Interviewer: The target is a DUF1794 domain-containing protein: MAREQSLPQPEIRTAGTRGTWPYVLLLVLAGSLCGFWPGQALAEHPSQLPLPFDLIKTLVGTWQGNKQTLNGQETITVEYALTARGTAVVERIFPDTPKEMVSIYTQDGHEMVMTHYCLLGNQPRMKTSSPVTGNFIPLSYIDGTGMRSVQDKHMHKLTLTIIDNRHINHEWTVFENGRELATHTFAFARR

The starting minibinder is: MSDDDLALDEKGYTKKQRIFFAMYRFLNALEKLHKKYGKKAGISDKTFNKVMVELRIANARVLQ

Folding the sequences together gives this model.
Amino acid sequence: MAREQSLPQPEIRTAGTRGTWPYVLLLVLAGSLCGFWPGQALAEHPSQLPLPFDLIKTLVGTWQGNKQTLNGQETITVEYALTARGTAVVERIFPDTPKEMVSIYTQDGHEMVMTHYCLLGNQPRMKTSSPVTGNFIPLSYIDGTGMRSVQDKHMHKLTLTIIDNRHINHEWTVFENGRELATHTFAFARR
Amino acid sequence: MSDDDLALDEKGYTKKQRIFFAMYRFLNALEKLHKKYGKKAGISDKTFNKVMVELRIANARVLQ
């Protein structure tokens, strides 16, 4: 192999019989010129708690769950997709059917806002409650449209639980006449 | 934010979206490989799925 013969290297790299301090100085200078600290690179890992909107973006794709009905099990399909150049997440429950419902999630600072388009014919808007833990995303009603008042029947709360990469829960709470009427929990697996 | 960050391709995607979806597809392929080989190698579903959540979070941050 016609390798370039080892160019005569400056002997500066072999200077110093007193240990490694000259090489430590060169490494520090090179690191400073590159703007790279080994310890700093390790210390700049993401924060311990991701933002709730970052967590919702992990759900992109198709999810499937079941509920028992009088006619046997009914499959519930949920799809999450990015829209608005990745600044919003669209959740479609029962997509492409007459029972389709849509929820649209957006980031608002460190919080997340969601608008739900409901089979009840109204549009409750919810936001994350503080504090948010890494695997629980509680959303609570702030306002809405399609209701005369909050006394009308509406979805008032949603808690999303991310169990792992393949398993999530929805817990939906319905209000009517100023009080909790029912809470329904649905389990989904990533398809 | 530069104009390149807002530029759309022929299908209407930004550069950040293209990176997100490319990685999303790669992570989905990694799940298939785990199903085929990883369990036989002793990598539990619990451990694999915990790592996958972290990878999906990292990918979600591409869109920040």

Designer: All structures and binding outcomes here are computed predictions, not measurements.

Interviewer: True or false: glutamate in place of the binder's Ala60, methionine in place of Arg61 and threonine in place of Gln64 would cost it binding.

Designer: True, predicted binding falls sharply, and no reliable pose emerges. Ala60 sits against target Asp54, which might repel glutamate, but the mutations aren't separated. The start remains our baseline.

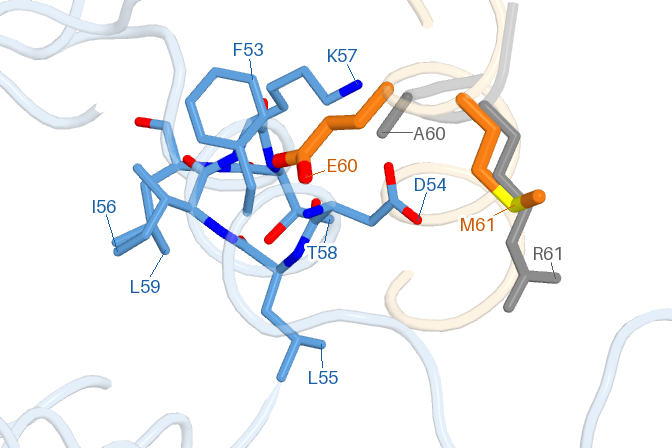
Glutamate in place of Ala60 and methionine in place of Arg61, overlaid on the earlier pose, with old side chains gray, new ones orange, and target residues including Asp54 and Lys57 blue. In every panel, a dashed line is a polar contact in that particular model; only those that persist from model to model count as bonds in the text.

Interviewer: Lysine in place of Glu54, in the binder's second helix, makes a better binder. Agree or disagree?

Designer: Agree, it's predicted to bind better and becomes the baseline. Glutamate has no steady contact, and lysine only grazes target Cys34. The benefit may come from a shifted pose, which brings binder Ala41 against target Tyr23, and binder Ile43 and Phe48 against target Leu27.

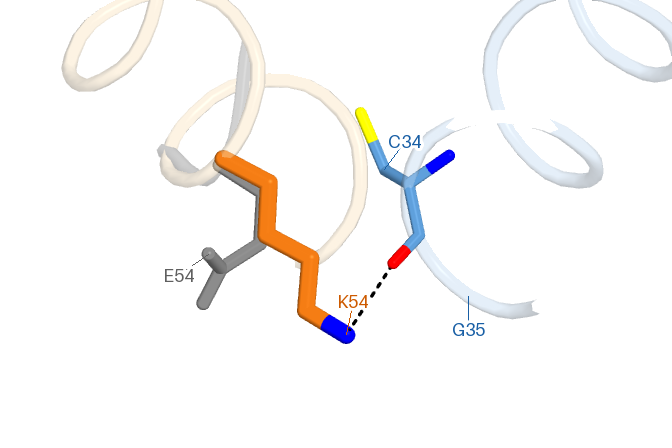
Lysine in place of Glu54 near target Cys34, with the old binder overlaid on the new pose.

Interviewer: In what direction, if any, would leucine in place of Asn49 move binding?

Designer: Steeply downward, in the prediction, with no dependable pose. Asn49 hydrogen-bonds to target Asn165. Leucine's similarly sized side chain cannot, suggesting polarity matters here.

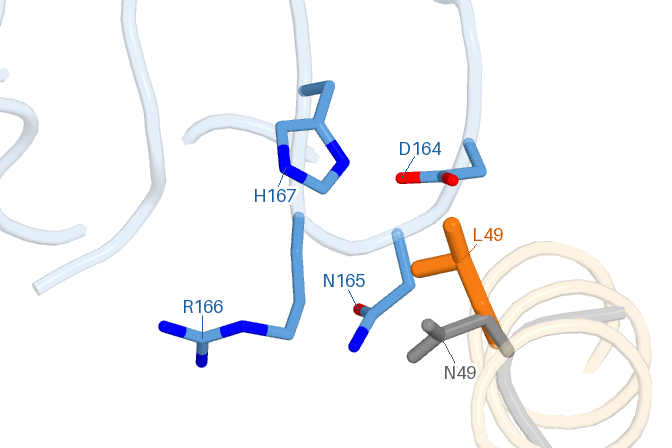
Leucine in place of Asn49, overlaid on the earlier pose near target Asn165 and Arg166.

Interviewer: What would you expect from threonine in place of Glu31, leucine in place of Met52 and histidine in place of Arg61?

Designer: Expect weaker binding. Threonine loses Glu31's hydrogen bond to target Asn165 and salt bridge to target Arg166. Histidine replaces a salt bridge to target Asp54 with a hydrogen bond, while leucine preserves packing. The lost charge pairs plausibly contribute.

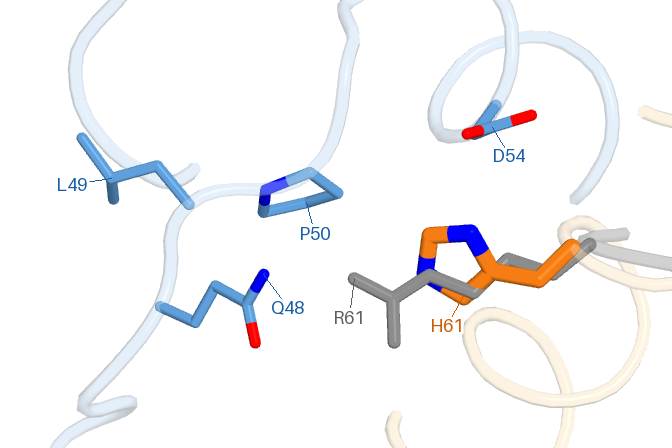
Histidine in place of Arg61 near target Pro50 and Asp54.

Interviewer: Do lysine in place of Val53, valine in place of Ile57 and serine in place of Ala60 improve recognition?

Designer: No, predicted recognition worsens greatly, and the pose becomes uncertain. In the baseline, Val53 touches target Asp164 and Asn165, and Ile57 rests against target Pro50, Leu55 and Thr58. Disturbing that packing could hurt, though no mutation is isolated.

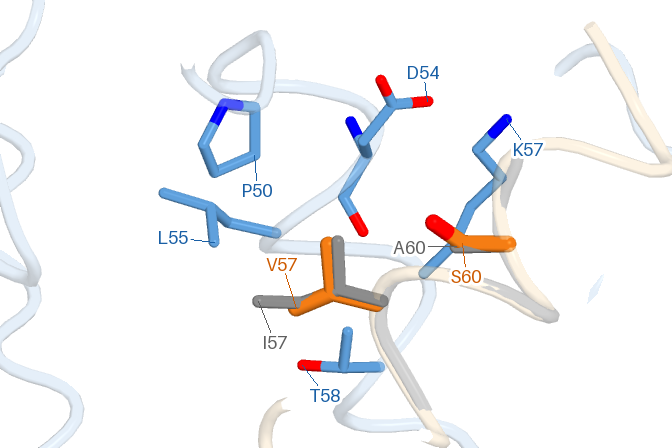
Serine in place of Ala60 and valine in place of Ile57, overlaid on the earlier pose near target Asp54 and Leu55.

Interviewer: True or false: methionine in place of Gln17, in the first helix, would cost binding.

Designer: False; predicted binding is retained, and the baseline stands. Either side chain lies against target Arg85. The pose shifts and sheds some contacts with target Tyr23, without evident penalty.

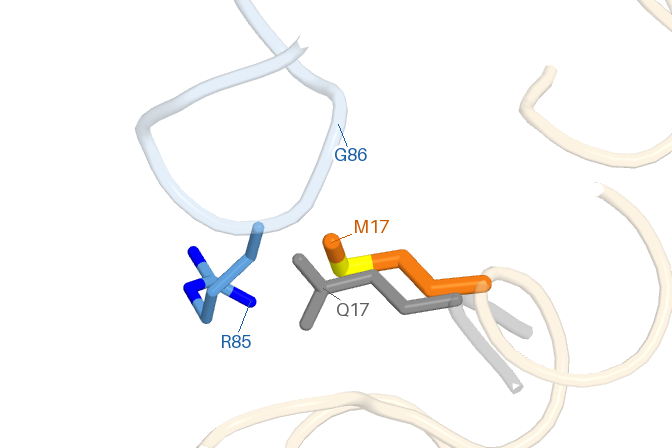
Methionine in place of Gln17 near target Arg85.

Interviewer: Aspartate in place of Glu31 makes a better binder. Agree or disagree?

Designer: Disagree; it's predicted to be about equal and isn't kept. The shorter acid still bonds to target Asn165 and Arg166, so either length seems to serve.

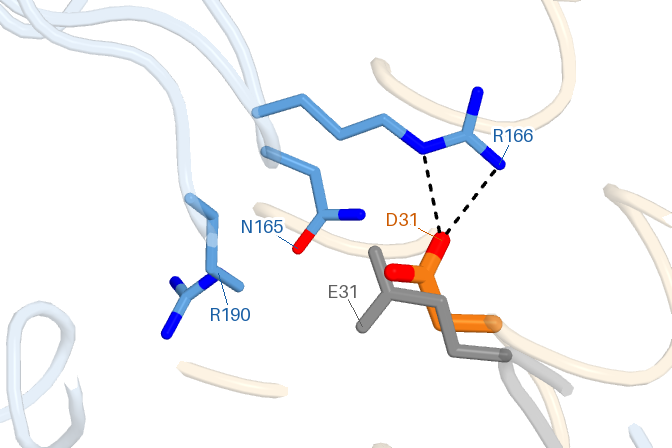
Aspartate in place of Glu31 near target Asn165 and Arg166.

Interviewer: Which way, if any, would binding move with methionine in place of Leu33, threonine in place of Tyr37 and tyrosine in place of Leu63?

Designer: Downward, as modelled. Methionine broadens its packing, but threonine gives up target Gly19 and Tyr23, and Tyr63 loses the packing and backbone hydrogen bond with target Lys57. Those losses may outweigh the gain.

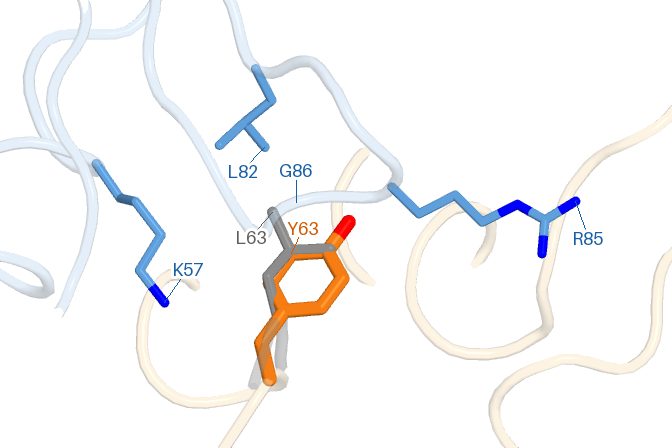
Tyrosine in place of Leu63 near target Lys57 and Leu82.

Interviewer: What would you expect from asparagine in place of Tyr24, alanine in place of Lys54 and serine in place of Ala60?

Designer: Expect weaker binding. Serine adds hydrogen bonds to the backbone of target Asp54 and Thr58, while asparagine only brushes target Val60, where tyrosine packs. Position 54 remains marginal. The contacts don't clearly explain the decline.

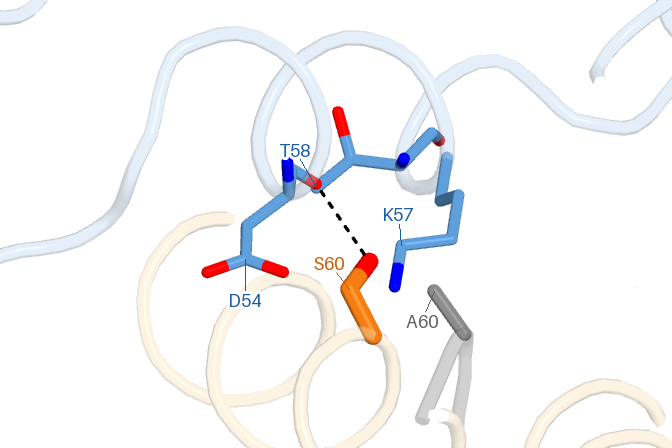
Serine in place of Ala60 near target Asp54 and Thr58.

Interviewer: Do tyrosine in place of Phe21, aspartate in place of Glu31 and arginine in place of Gln64 improve recognition?

Designer: Yes, predicted recognition improves, and all three enter the baseline. Gln64 has no steady contact by this round, whereas arginine touches target Leu51 and forms a salt bridge with target Asp54. The other two keep their contacts, making the new bridge a plausible but unproven cause.

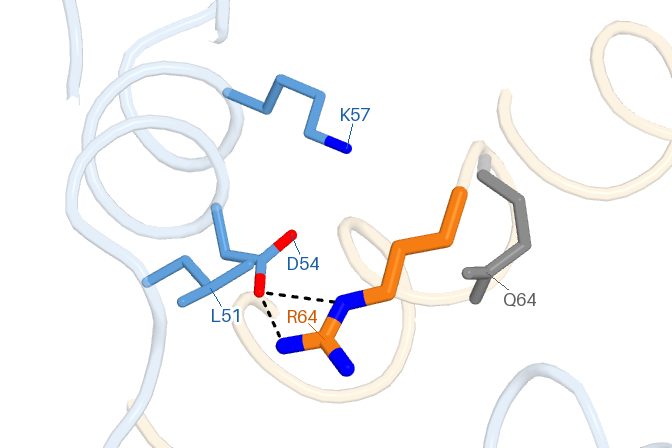
Arginine in place of Gln64 near target Leu51 and Asp54, with the old binder overlaid on the new pose.

Interviewer: True or false: serine in place of Leu30, glycine in place of Ala41 and arginine in place of Met52 would cost binding.

Designer: True, the predicted loss is large. Serine abandons target Tyr23, Leu26 and Leu27, and glycine leaves target Thr20 and Tyr23. Uncovering this largely hydrophobic helix probably hurts. Arginine still meets target Asn165, but the pose shifts and binder Asp31 loses its salt bridge.

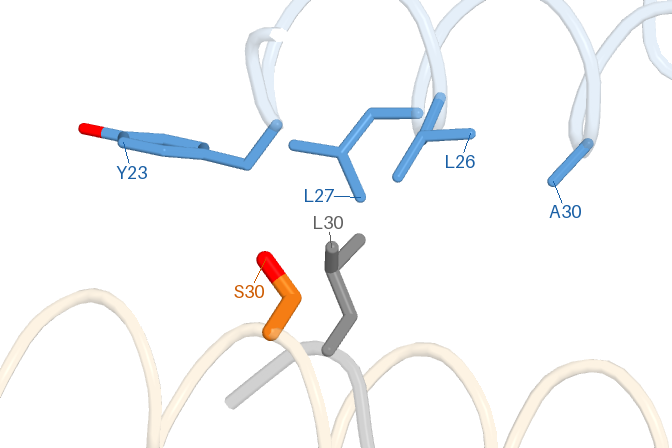
Serine in place of Leu30 near target Tyr23, Leu26 and Leu27.

Interviewer: Leucine in place of Lys16, with tryptophan in place of both Arg61 and Arg64, makes a better binder. Agree or disagree?

Designer: Disagree; it's predicted to bind worse. Position 16 has no lasting contact either way. Trp61 packs more extensively, but Trp64 loses the salt bridge to target Asp54, suggesting added bulk doesn't compensate for that charge pair.

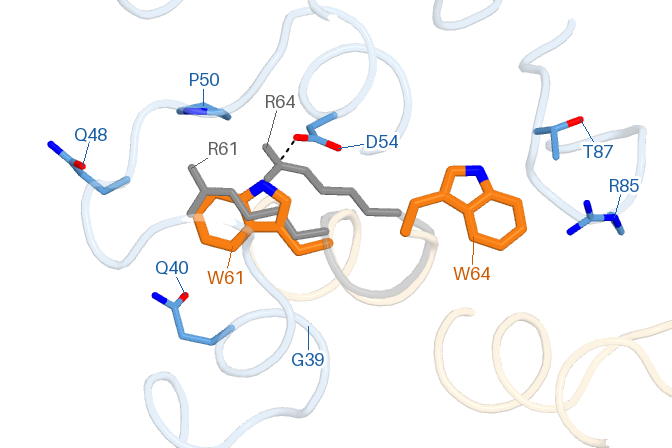
Tryptophan in place of Arg61 and Arg64, with target Gln40, Pro50 and Asp54.

Interviewer: Which way, if any, would binding move with histidine in place of Asp5 and threonine in place of both Lys40 and Val53?

Designer: Predicted binding stays put, as does the baseline. Position 5 makes no steady contact, and position 40 only skims the target. Thr53 loosens the packing on target Asp164 and Asn165, perhaps offset by gains elsewhere.

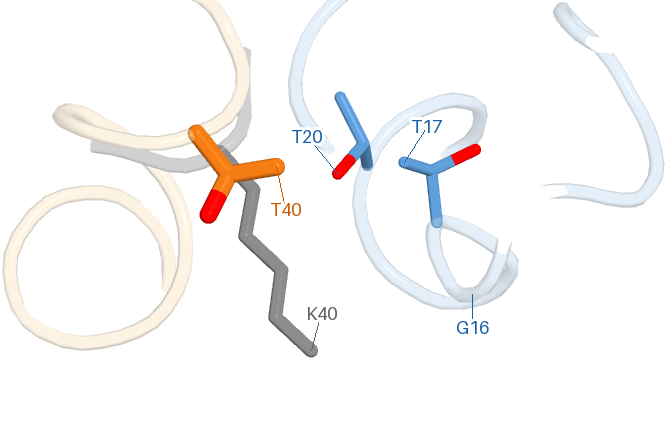
Threonine in place of Lys40 near target Thr17 and Thr20.

Interviewer: What would you expect from glycine in place of both Leu30 and Ala60, with histidine in place of Asn59?

Designer: Expect much weaker binding, with no trustworthy pose. Asn59 only grazes target Trp37, but Leu30 and Ala60 both pack against target helices. Glycine removes those side chains and may also destabilize the binder's helices.

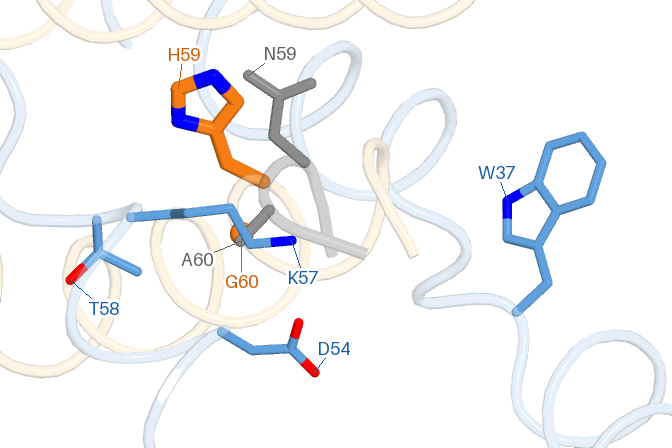
Glycine in place of Ala60 and histidine in place of Asn59, overlaid on the earlier pose near target Trp37 and Lys57.

Interviewer: Do methionine in place of Gln17, asparagine in place of Tyr24 and isoleucine in place of Met52 improve recognition?

Designer: Yes, predicted recognition improves, and all three join the baseline. Methionine now reaches target Leu82 as well as Arg85, isoleucine stays against target Asn165, and asparagine largely releases target Val60. Binder Tyr21 gains a hydrogen bond to target Leu82's backbone, and binder Arg61 regains its bridge to target Asp54. Methionine alone is neutral in its earlier round, so the combination may matter.

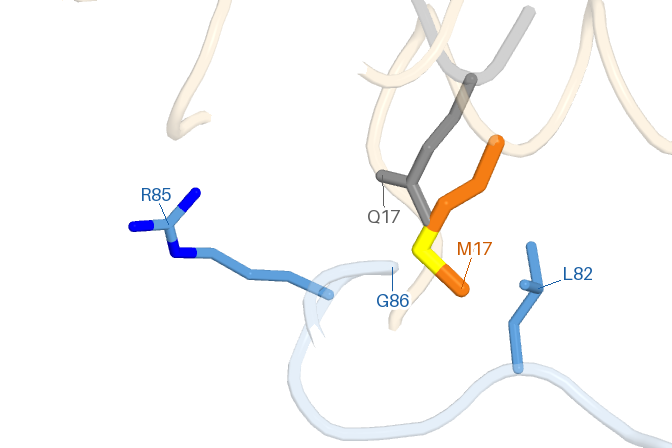
Methionine in place of Gln17 near target Leu82 and Arg85.

Interviewer: True or false: phenylalanine in place of Tyr21, leucine in place of Ala41 and glutamine in place of Arg64 would cost binding.

Designer: True, predicted binding drops. Lacking a hydroxyl, phenylalanine loses the bond to target Leu82. Leucine loses target Thr20, and glutamine offers target Asp54 only a hydrogen bond. Any of these could contribute.

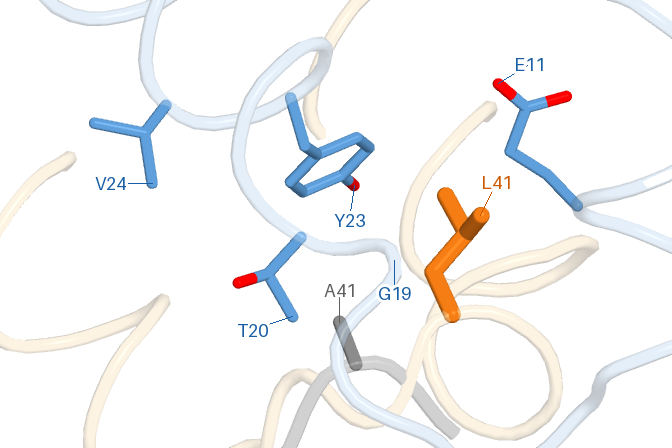
Leucine in place of Ala41 near target Thr20 and Tyr23.

Interviewer: Which design comes out best overall?

Designer: The one carrying Met17, Tyr21, Asn24, Asp31, Ile52, Lys54 and Arg64. It has a confidently modelled interface and is predicted to bind far better than the start: MSDDDLALDEKGYTKKMRIFYAMNRFLNALDKLHKKYGKKAGISDKTFNKVIVKLRIANARVLR

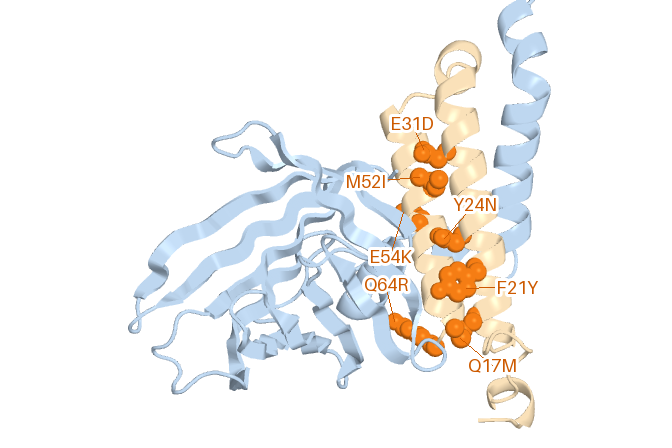
The final complex, with the target pale blue, the binder pale orange and mutated side chains as orange spheres.

Interviewer: What does this target want from a binder?

Designer: The predictions favor hydrophobic cover for target Tyr23, Leu26 and Leu27, from binder Leu30, Ala41, Ile43 and Phe48. Target Leu82 takes packing from binder Met17, Tyr21 and Leu63, plus the tyrosine's hydrogen bond. Binder Ile57 and a small Ala60 fit the target stretch from Pro50 to Lys57.

They also favor polar partners: binder Asn49 for target Asn165, either acid at binder position 31 for target Arg166, and binder Arg61 and Arg64 for target Asp54.

They argue against leucine at binder position 49, shrinking Leu30, putting an acid or glycine at position 60, and removing those salt bridges. Only the first warning rests on a lone mutation; the others are inferred from combinations.